Client: The target is an RNA-binding protein from the Terrabacteria group, possibly a single domain of it: MNENTIYEMSLNNSPFNLIKLGSKTVELRLNDDKRKALKEGDYIKFTNLETQEQILVEVIKLNVFPDFKTLYTKYDPIAMGYTETDIVDYRDMEAYFSSDKQKQYGVLAIEIHLEREIKYGK

The starting nanobody, numbered sequentially, is: QVQLQESGGGLVQPGGSLRLSCIASGRTLSNFNIGWFRQVPGKERTFVSGIYGSDGSTYYVNSVKGRFTISRDRAKNTVYLQMNSLKPEDTAVYYCAARVPPMGGYYWGQGTQVTVSS

Predicted structure:
């Protein structure tokens, strides 16, 4: 039985390009109901919010944590989408996911591998 | 969503001073990386100064070190750029930008014109 599903998600330009370069290998989300459906071996089609370019990634591993403070102790900041000039702070994720929602759902590290770029016409 | 609004630009004589402000709405800037960029017509935007992270570390391009000072008022959700000893080459549109890594791109203001001339 084929259980591989293609999910659609969006990314800002910077993290999108970091996946293409190979430095960002971990995507960060709440472990909300939509994300709880993800399985290892599934695919995510990311759309760049600025350029509308698309890439396809495979979900390699899924790890759930109680909050981003804990998640940040387990992953290299570069892998999460920081650059060498960024100051790393787990509280940066509160700009995207409130502390209350982190407590409500937990947080998810999605380890990914770039499969291909999706180009116009193919 | 974050919206940024610059103010404080204008016309000033060489050697003069201006204070630019960047006010954010929609979300608190407490842990944002906030920077000032400038753009001369026909050229790309270039970094001027930034104040980063919760500790407020500051950075400056060499051409403005000692003349420009970036600061932040968390209570007013505002970042300032104090520009002293202004030179004609500082003439540009100044943009405030916010980047919240690791998931964010830049949020940009609409810009404020600074003109340094006699």
């Amino acid at each position: 039985m084929n259980e591989n599903t293609i999910y659609e998600m969006s990314l800002n330009n910077s993290p999108f390009n970091l996946i293409k370069l190979g430095s960002k290998t971990v995507e960060l989300r709440l472990n909300d109901d939509k994300r709880k459906a993800l399985k290892e071996g599934d695919y995510i089609k990311f759309t760049n919010l600025e350029t509308q370019e698309q890439i396809l990634v495979e979900v390699i591993k899924l790890n759930v944590f109680p909050d981003f403070k804990t998640l940040y102790t387990k992953y290299d900041p570069i892998a999460m989408g920081y650059t060498e000039t960024d100051i790393v702070d787990y509280r940066d994720m509160e700009a995207y996911f409130s502390s209350d929602k982190q407590k409500q759902y937990g947080v998810l590290a999605i380890e990914i591998h770039l499969e291909r770029e999706i180009k116009y016409g193919k | 969503q974050v919206q940024l609004q610059e103010s404080g630009g204008g016309l000033v004589q060489p050697g003069g001073s201006l204070r630019l402000s960047c006010i954010a709405s929609g979300r608190t800037l407490s842990n944002f990386n906030i920077g000032w960029f400038r753009q001369v017509p026909g050229k790309e935007r270039t970094f001027v100064s930034g104040i980063y992270g919760s500790d407020g570390s500051t950075y400056y391009v060499n051409s403005v070190k000692g003349r420009f000072t970036i600061s932040r008022d968390r209570a007013k959700n505002t970042v300032y750029l104090q520009m002293n000893s202004l030179k004609p080459e500082d003439t540009a549109v100044y943009y405030c930008a916010a980047r919240v890594p690791p998931m964010g791109g830049y949020y940009w203001g609409q810009g404020t014109q600074v003109t340094v001339s006699s």

Consultant: Every structure and outcome here reflects a computed prediction of the interface, not a laboratory measurement.

Client: Does P102L reduce binding to the target?

Consultant: Yes, it reduces predicted binding. The binder's Pro102, in the CDR3 loop, rests against target Gly81, Tyr82 and Met93. With leucine, the candidate has no reliable bound arrangement. Leucine is also nonpolar, so the trouble may be its shape. The starting design remains the current lead.

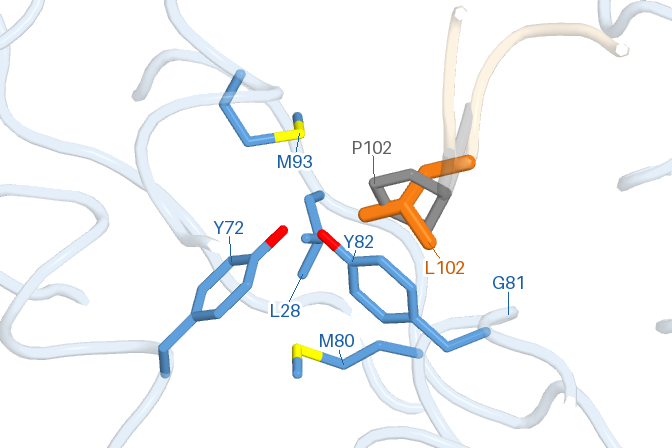
P102L near target Gly81, Tyr82 and Met93, with the old side chain gray, the new one orange and target residues blue. Dashes in these pictures mark polar contacts in a single prediction; some don't hold up in repeat predictions, and the text doesn't count them.

Client: Where does V100Q with G105D stand relative to the current lead?

Consultant: Ahead in predicted binding, so both mutations carry forward. In CDR3, Gln100 keeps valine's contacts with target Ala95 and Tyr96 but loses Asp92. Gly105 only grazes target Asn12, whereas Asp105 hydrogen-bonds to the backbone of target Asn13 and Ser14, despite the like charge of Glu50 nearby. The nanobody also shifts, bringing its Phe37 against target Thr85 and its Asp55 into a salt bridge with target Arg91. Neither mutation can be credited separately.

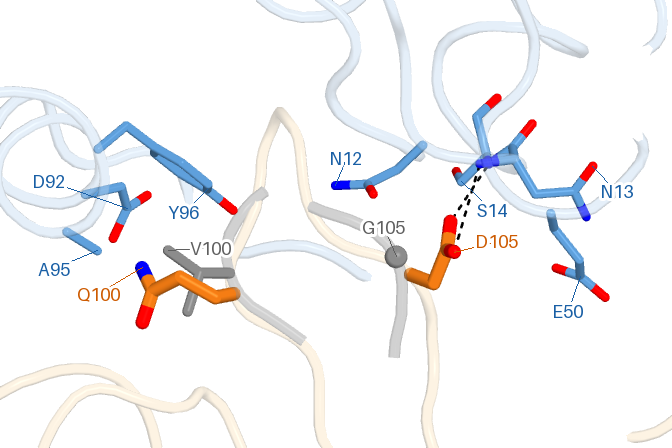
V100Q and G105D with target Asn13, Ser14, Glu50, Ala95 and Tyr96.

Client: Quick check on N31Y: gain, loss, or wash?

Consultant: A predicted wash. Neither side chain at this CDR1 position touches the target steadily. A few contacts elsewhere disappear, including binder Asp55's salt bridge, at no evident cost. The current lead keeps Asn31.

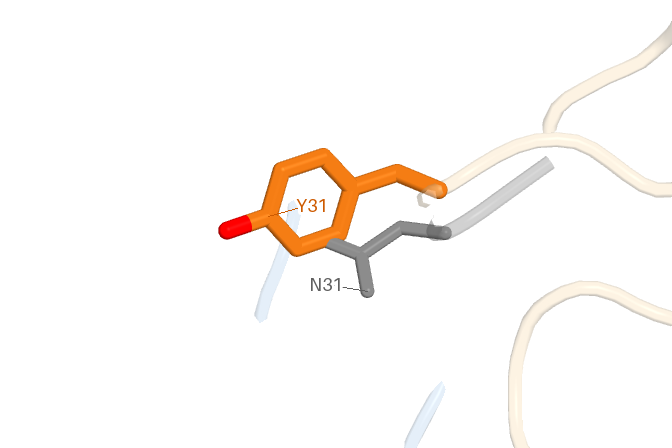
N31Y, with no target residue close enough to draw.

Client: Could R99Q with Q100E weaken the interaction?

Consultant: Yes, it is expected to weaken it greatly. In CDR3, Arg99 forms a salt bridge with target Asp86 and hydrogen-bonds to Ser14 and the Gly81 backbone, while binder Gln100 lies against target Ala95 and Tyr96. The candidate cannot be placed with confidence and is dropped. Removing a positive charge and adding a negative one probably suits this acidic surface poorly, though the two effects are entangled.

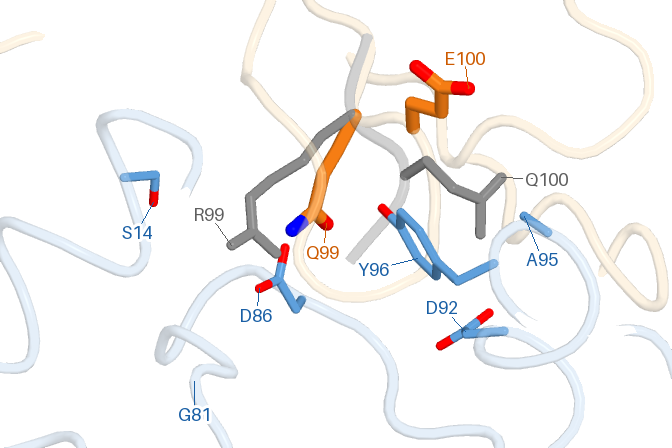
R99Q and Q100E laid onto the earlier design's pose, near target Ser14, Asp86, Asp92 and Tyr96.

Client: Is R99L harmful or helpful to the complex?

Consultant: Very harmful, by prediction, and no convincing pose emerges. This isolates the loss of binder Arg99: leucine can supply neither its salt bridge to target Asp86 nor its side-chain hydrogen bonds, which likely explains the drop. Arginine stays.

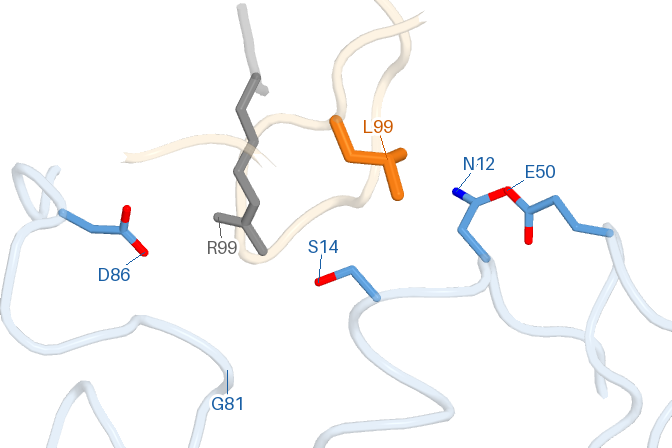
R99L with target Ser14, Gly81 and Asp86.

Client: Should D105W be considered a downgrade?

Consultant: Yes, a predicted downgrade, so binder Asp105 stays. Its small carboxylate accepts hydrogen bonds from the backbone of target Asn13 and Ser14, at the start of a helix. With tryptophan the pose is uncertain, plausibly because a bulky ring cannot fill that role.

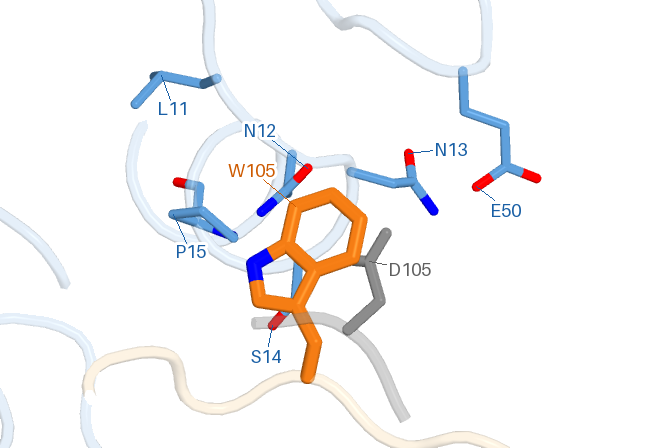
D105W laid onto the earlier design's pose, near target Asn12, Asn13, Ser14 and Glu50.

Client: Does Y59K reduce binding?

Consultant: No, it increases predicted binding, and Lys59 joins the current lead. Tyrosine at this CDR2 position simply leans on target Ile87. Lysine keeps that contact and adds a hydrogen bond to the backbone of target Glu84. A flexible, positive side chain seems well matched to this acidic loop. In the binder's framework, Phe47 replaces Phe37 against target Thr85.

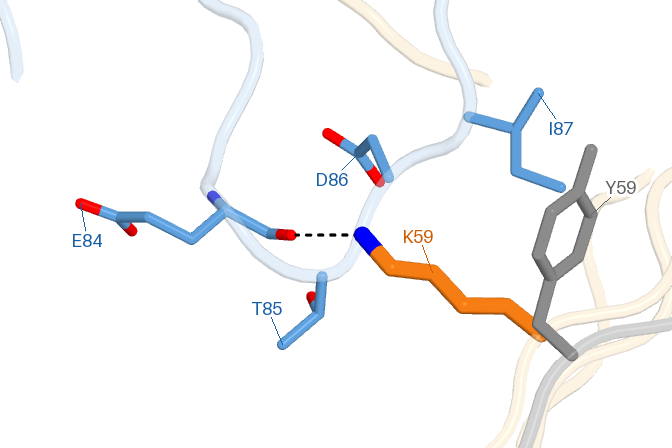
Y59K with target Glu84, Thr85, Asp86 and Ile87.

Client: Where does P102I stand against the current lead?

Consultant: Level with it in modelled binding. Isoleucine retains proline's contacts with target Gly81, Tyr82 and Met93 and adds Met80, while binder Gln100 and Pro101 give up some packing. Proline's ring is thus not essential, though the contacts do not explain why isoleucine fares better than leucine. Pro102 is retained.

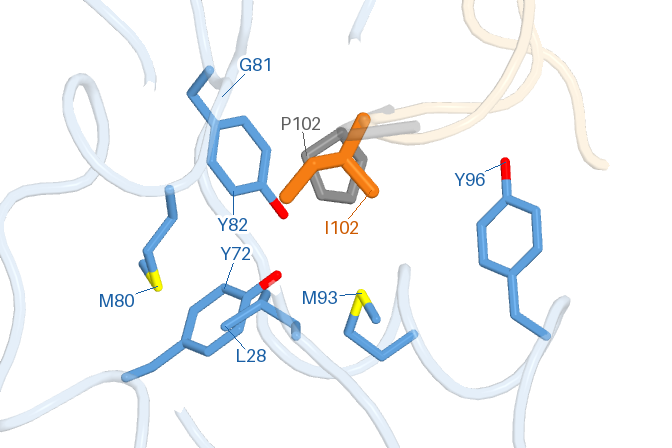
P102I with target Met80, Gly81, Tyr82 and Met93.

Client: And P102S: gain, loss, or wash?

Consultant: A large predicted loss, with no dependable pose, so it is discarded. Small, polar serine probably cannot replace proline's packing against target Tyr82 and Met93. Together, the substitutions suggest that this spot needs a nonpolar side chain of suitable shape.

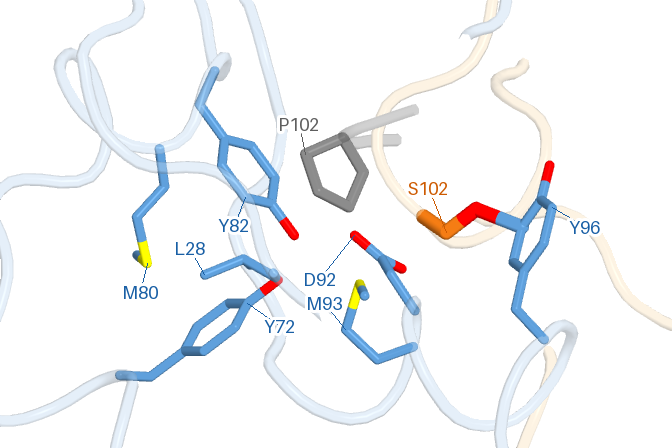
P102S with target Leu28, Met80, Tyr82 and Met93.

Client: Could P101R weaken the interaction?

Consultant: Yes, the prediction is much weaker binding. Pro101 in CDR3 sits against target Tyr82 and Asp86, and arginine leaves the complex without a well-defined arrangement. Nearby acidic residues are apparently not enough: proline's compactness or its restraint on the loop may matter more. Pro101 stays.

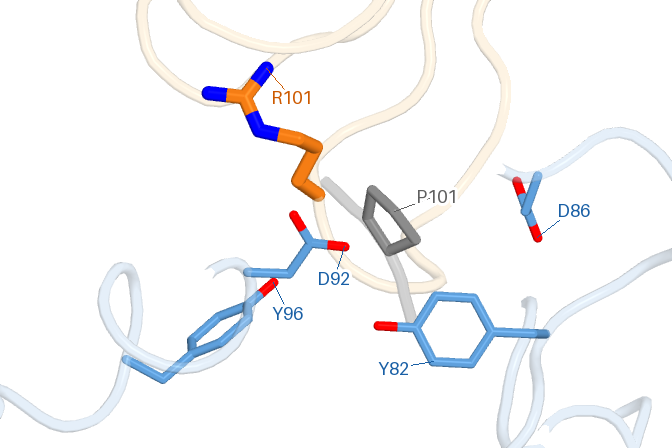
P101R with target Tyr82, Asp86, Asp92 and Tyr96.

Client: Is N31Y together with Y52N harmful or helpful?

Consultant: Very helpful in the predictions, and the candidate becomes the current lead. Where binder Asn31 has no steady partner, Tyr31 hydrogen-bonds to target Glu94 and lies against Glu94 and Ala95. In CDR2, Asn52 gives up tyrosine's contacts with target Thr85 and Asp86, keeps Ile87 and gains a hydrogen bond to Asp89. Binder Asn33 also bonds to the target's Ile87 backbone.

Since N31Y alone is neutral in an earlier lead, the smaller residue at 52 may let Tyr31 reach the target. Without a candidate carrying Y52N alone, the credit belongs to the pair.

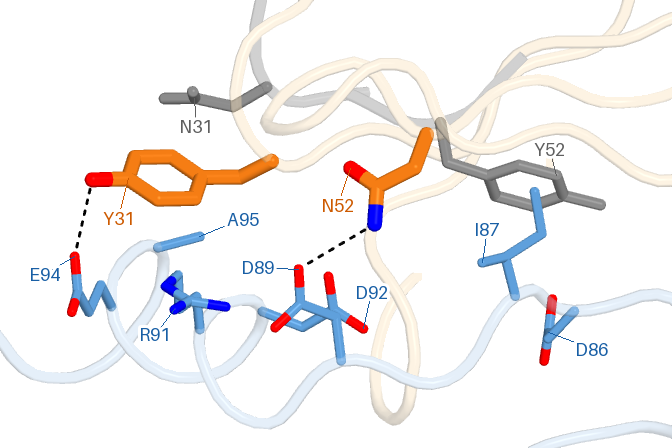
N31Y and Y52N with target Ile87, Asp89, Glu94 and Ala95.

Client: Does G104D count as a downgrade?

Consultant: Yes, a steep predicted downgrade, so Gly104 stays. This CDR3 glycine bonds through its backbone to target Tyr96. Aspartate keeps that bond, adds hydrogen bonds to target Asn12 and Tyr96, and presses against Tyr96, so the contacts do not explain the result. Burying a charge or straining a backbone shape suited to glycine might outweigh the additions.

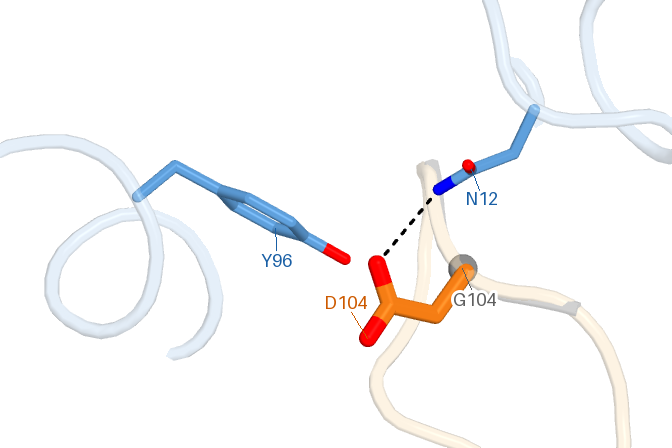
G104D with target Asn12 and Tyr96.

Client: Does G53M reduce binding?

Consultant: No, computed binding improves, and Met53 carries forward. Neither glycine nor methionine at this CDR2 position has a lasting target contact, so the effect is presumably indirect. Elsewhere, binder Phe37 and Gln100 regain contact with target Thr85 and Ala95 respectively, and the backbone of binder Met103 bonds to target Tyr96.

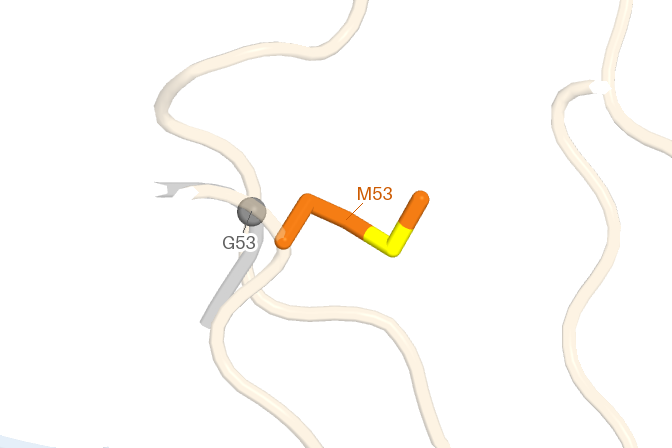
G53M, with no target residue near enough to show.

Client: Where does K59Y stand relative to the current lead?

Consultant: Far behind in predicted binding. Binder Lys59 now hydrogen-bonds to the backbone of both target Glu84 and Asp86. Restoring tyrosine removes those bonds and leaves only the contact with Ile87. This supports the idea that lysine's amino group anchors the target loop, and Lys59 stays.

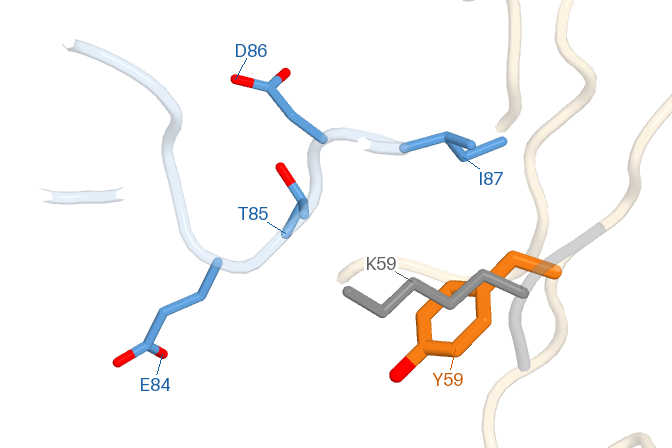
K59Y with target Glu84, Thr85, Asp86 and Ile87.

Client: Is M103I a gain, a loss, or a wash?

Consultant: A wash, as modelled. Met103 in CDR3 nestles against target Leu28, Met93 and Tyr96, with backbone hydrogen bonds to Asn12 and Tyr96. Isoleucine instead touches target Asn12, Pro15 and Tyr96, while binder Asp105 gains a bond to target Asn13. One set of contacts seems to offset the other, and the current lead keeps methionine.

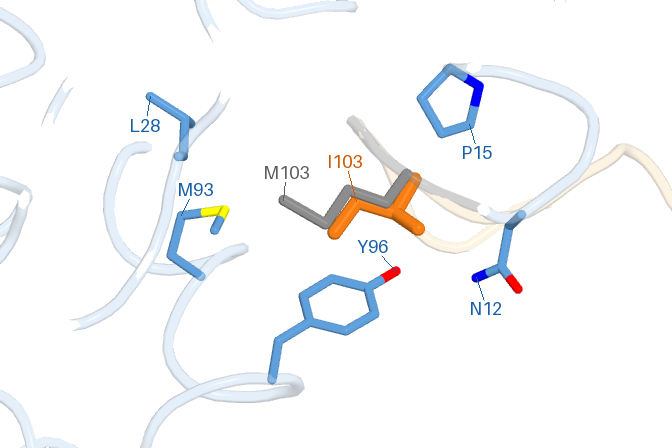
M103I with target Asn12, Pro15, Leu28, Met93 and Tyr96.

Client: Could Q100N weaken the interaction?

Consultant: Unlikely; binding is expected to stay similar. The shorter amide loses target Ala95 but preserves both the packing and the backbone hydrogen bond with Tyr96, so glutamine's extra length appears to matter little. Gln100 remains.

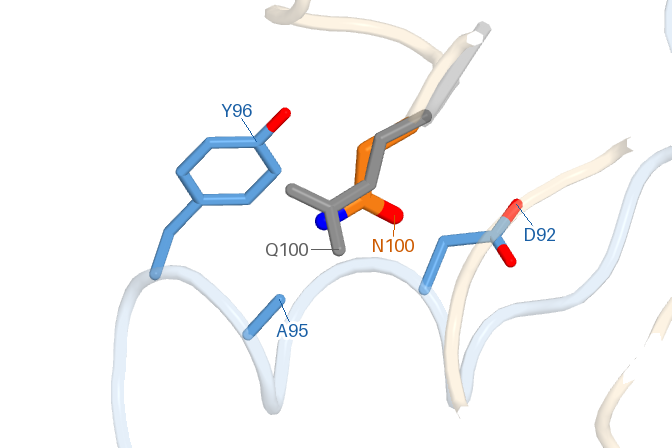
Q100N with target Asp92, Ala95 and Tyr96.

Client: Is Y31W with G50Y harmful or helpful?

Consultant: Harmful to predicted binding, so neither is kept. Binder Trp31 meets target Arg91 instead of Glu94 and Ala95, losing tyrosine's hydrogen bond. In CDR2, Gly50 only brushes target Ile87, while Tyr50 reaches Thr85. Hydrogen bonds from binder Asn52 to target Asp89 and from binder Tyr106 to target Thr85 also vanish. Added bulk may disrupt these polar contacts, but either mutation could be responsible.

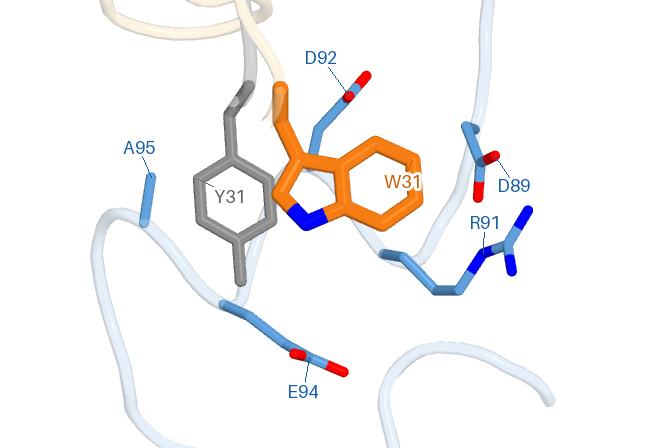
Y31W with target Asp89, Arg91, Glu94 and Ala95.

Client: Should we regard I51V as a downgrade?

Consultant: No, the prediction is essentially a lateral move. Both side chains at this CDR2 position only skim target Ile87, so trimming one carbon probably changes little. Ile51 stays.

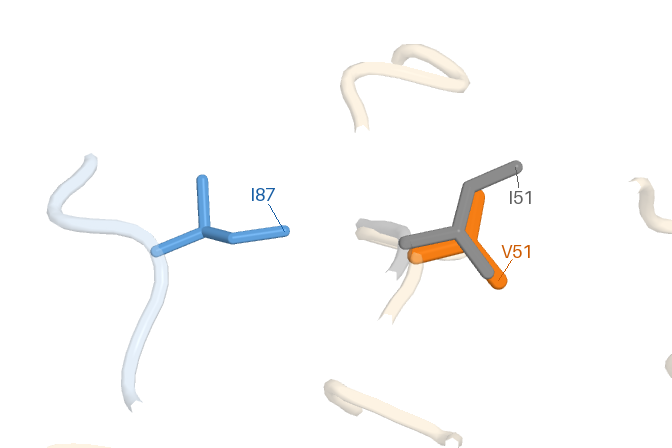
I51V with target Ile87.

Client: Which design is best overall?

Consultant: The one carrying N31Y, Y52N, G53M, Y59K, V100Q and G105D. It is predicted to bind far better than the start, with a confidently modelled interface.

Its sequence is: QVQLQESGGGLVQPGGSLRLSCIASGRTLSYFNIGWFRQVPGKERTFVSGINMSDGSTKYVNSVKGRFTISRDRAKNTVYLQMNSLKPEDTAVYYCAARQPPMGDYYWGQGTQVTVSS

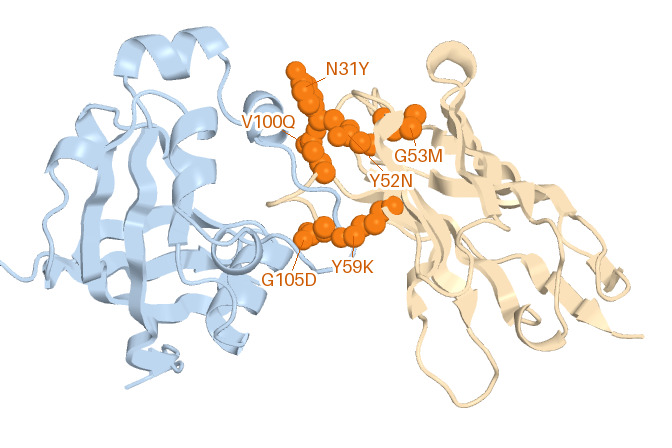
The whole final complex, with the target pale blue, the binder pale orange and side chains that differ from the start as orange spheres.

Client: What does this target want from a binder?

Consultant: The predictions favor an interface centered on CDR3: positive Arg99 paired with target Asp86, compact Pro101 against target Tyr82, and proline or isoleucine at 102 against target Tyr82 and Met93. Around target Tyr96, they accept either amide at binder position 100 and methionine or isoleucine at 103, and prefer glycine at 104. A small hydrogen-bond acceptor, binder Asp105, suits the start of the target helix at Asn13 and Ser14.

Beyond CDR3, they favor hydrogen-bond donors facing the target's acidic stretch: binder Lys59 to the backbone of Glu84 and Asp86, and binder Asn52 and Tyr31, as a pair, to Asp89 and Glu94. Binder Met53 appears to help indirectly.

On the binder, they argue against giving up the positive charge at 59 or 99, and against arginine at 101, leucine or serine at 102, aspartate at 104, tryptophan at 105, and Trp31 combined with Tyr50.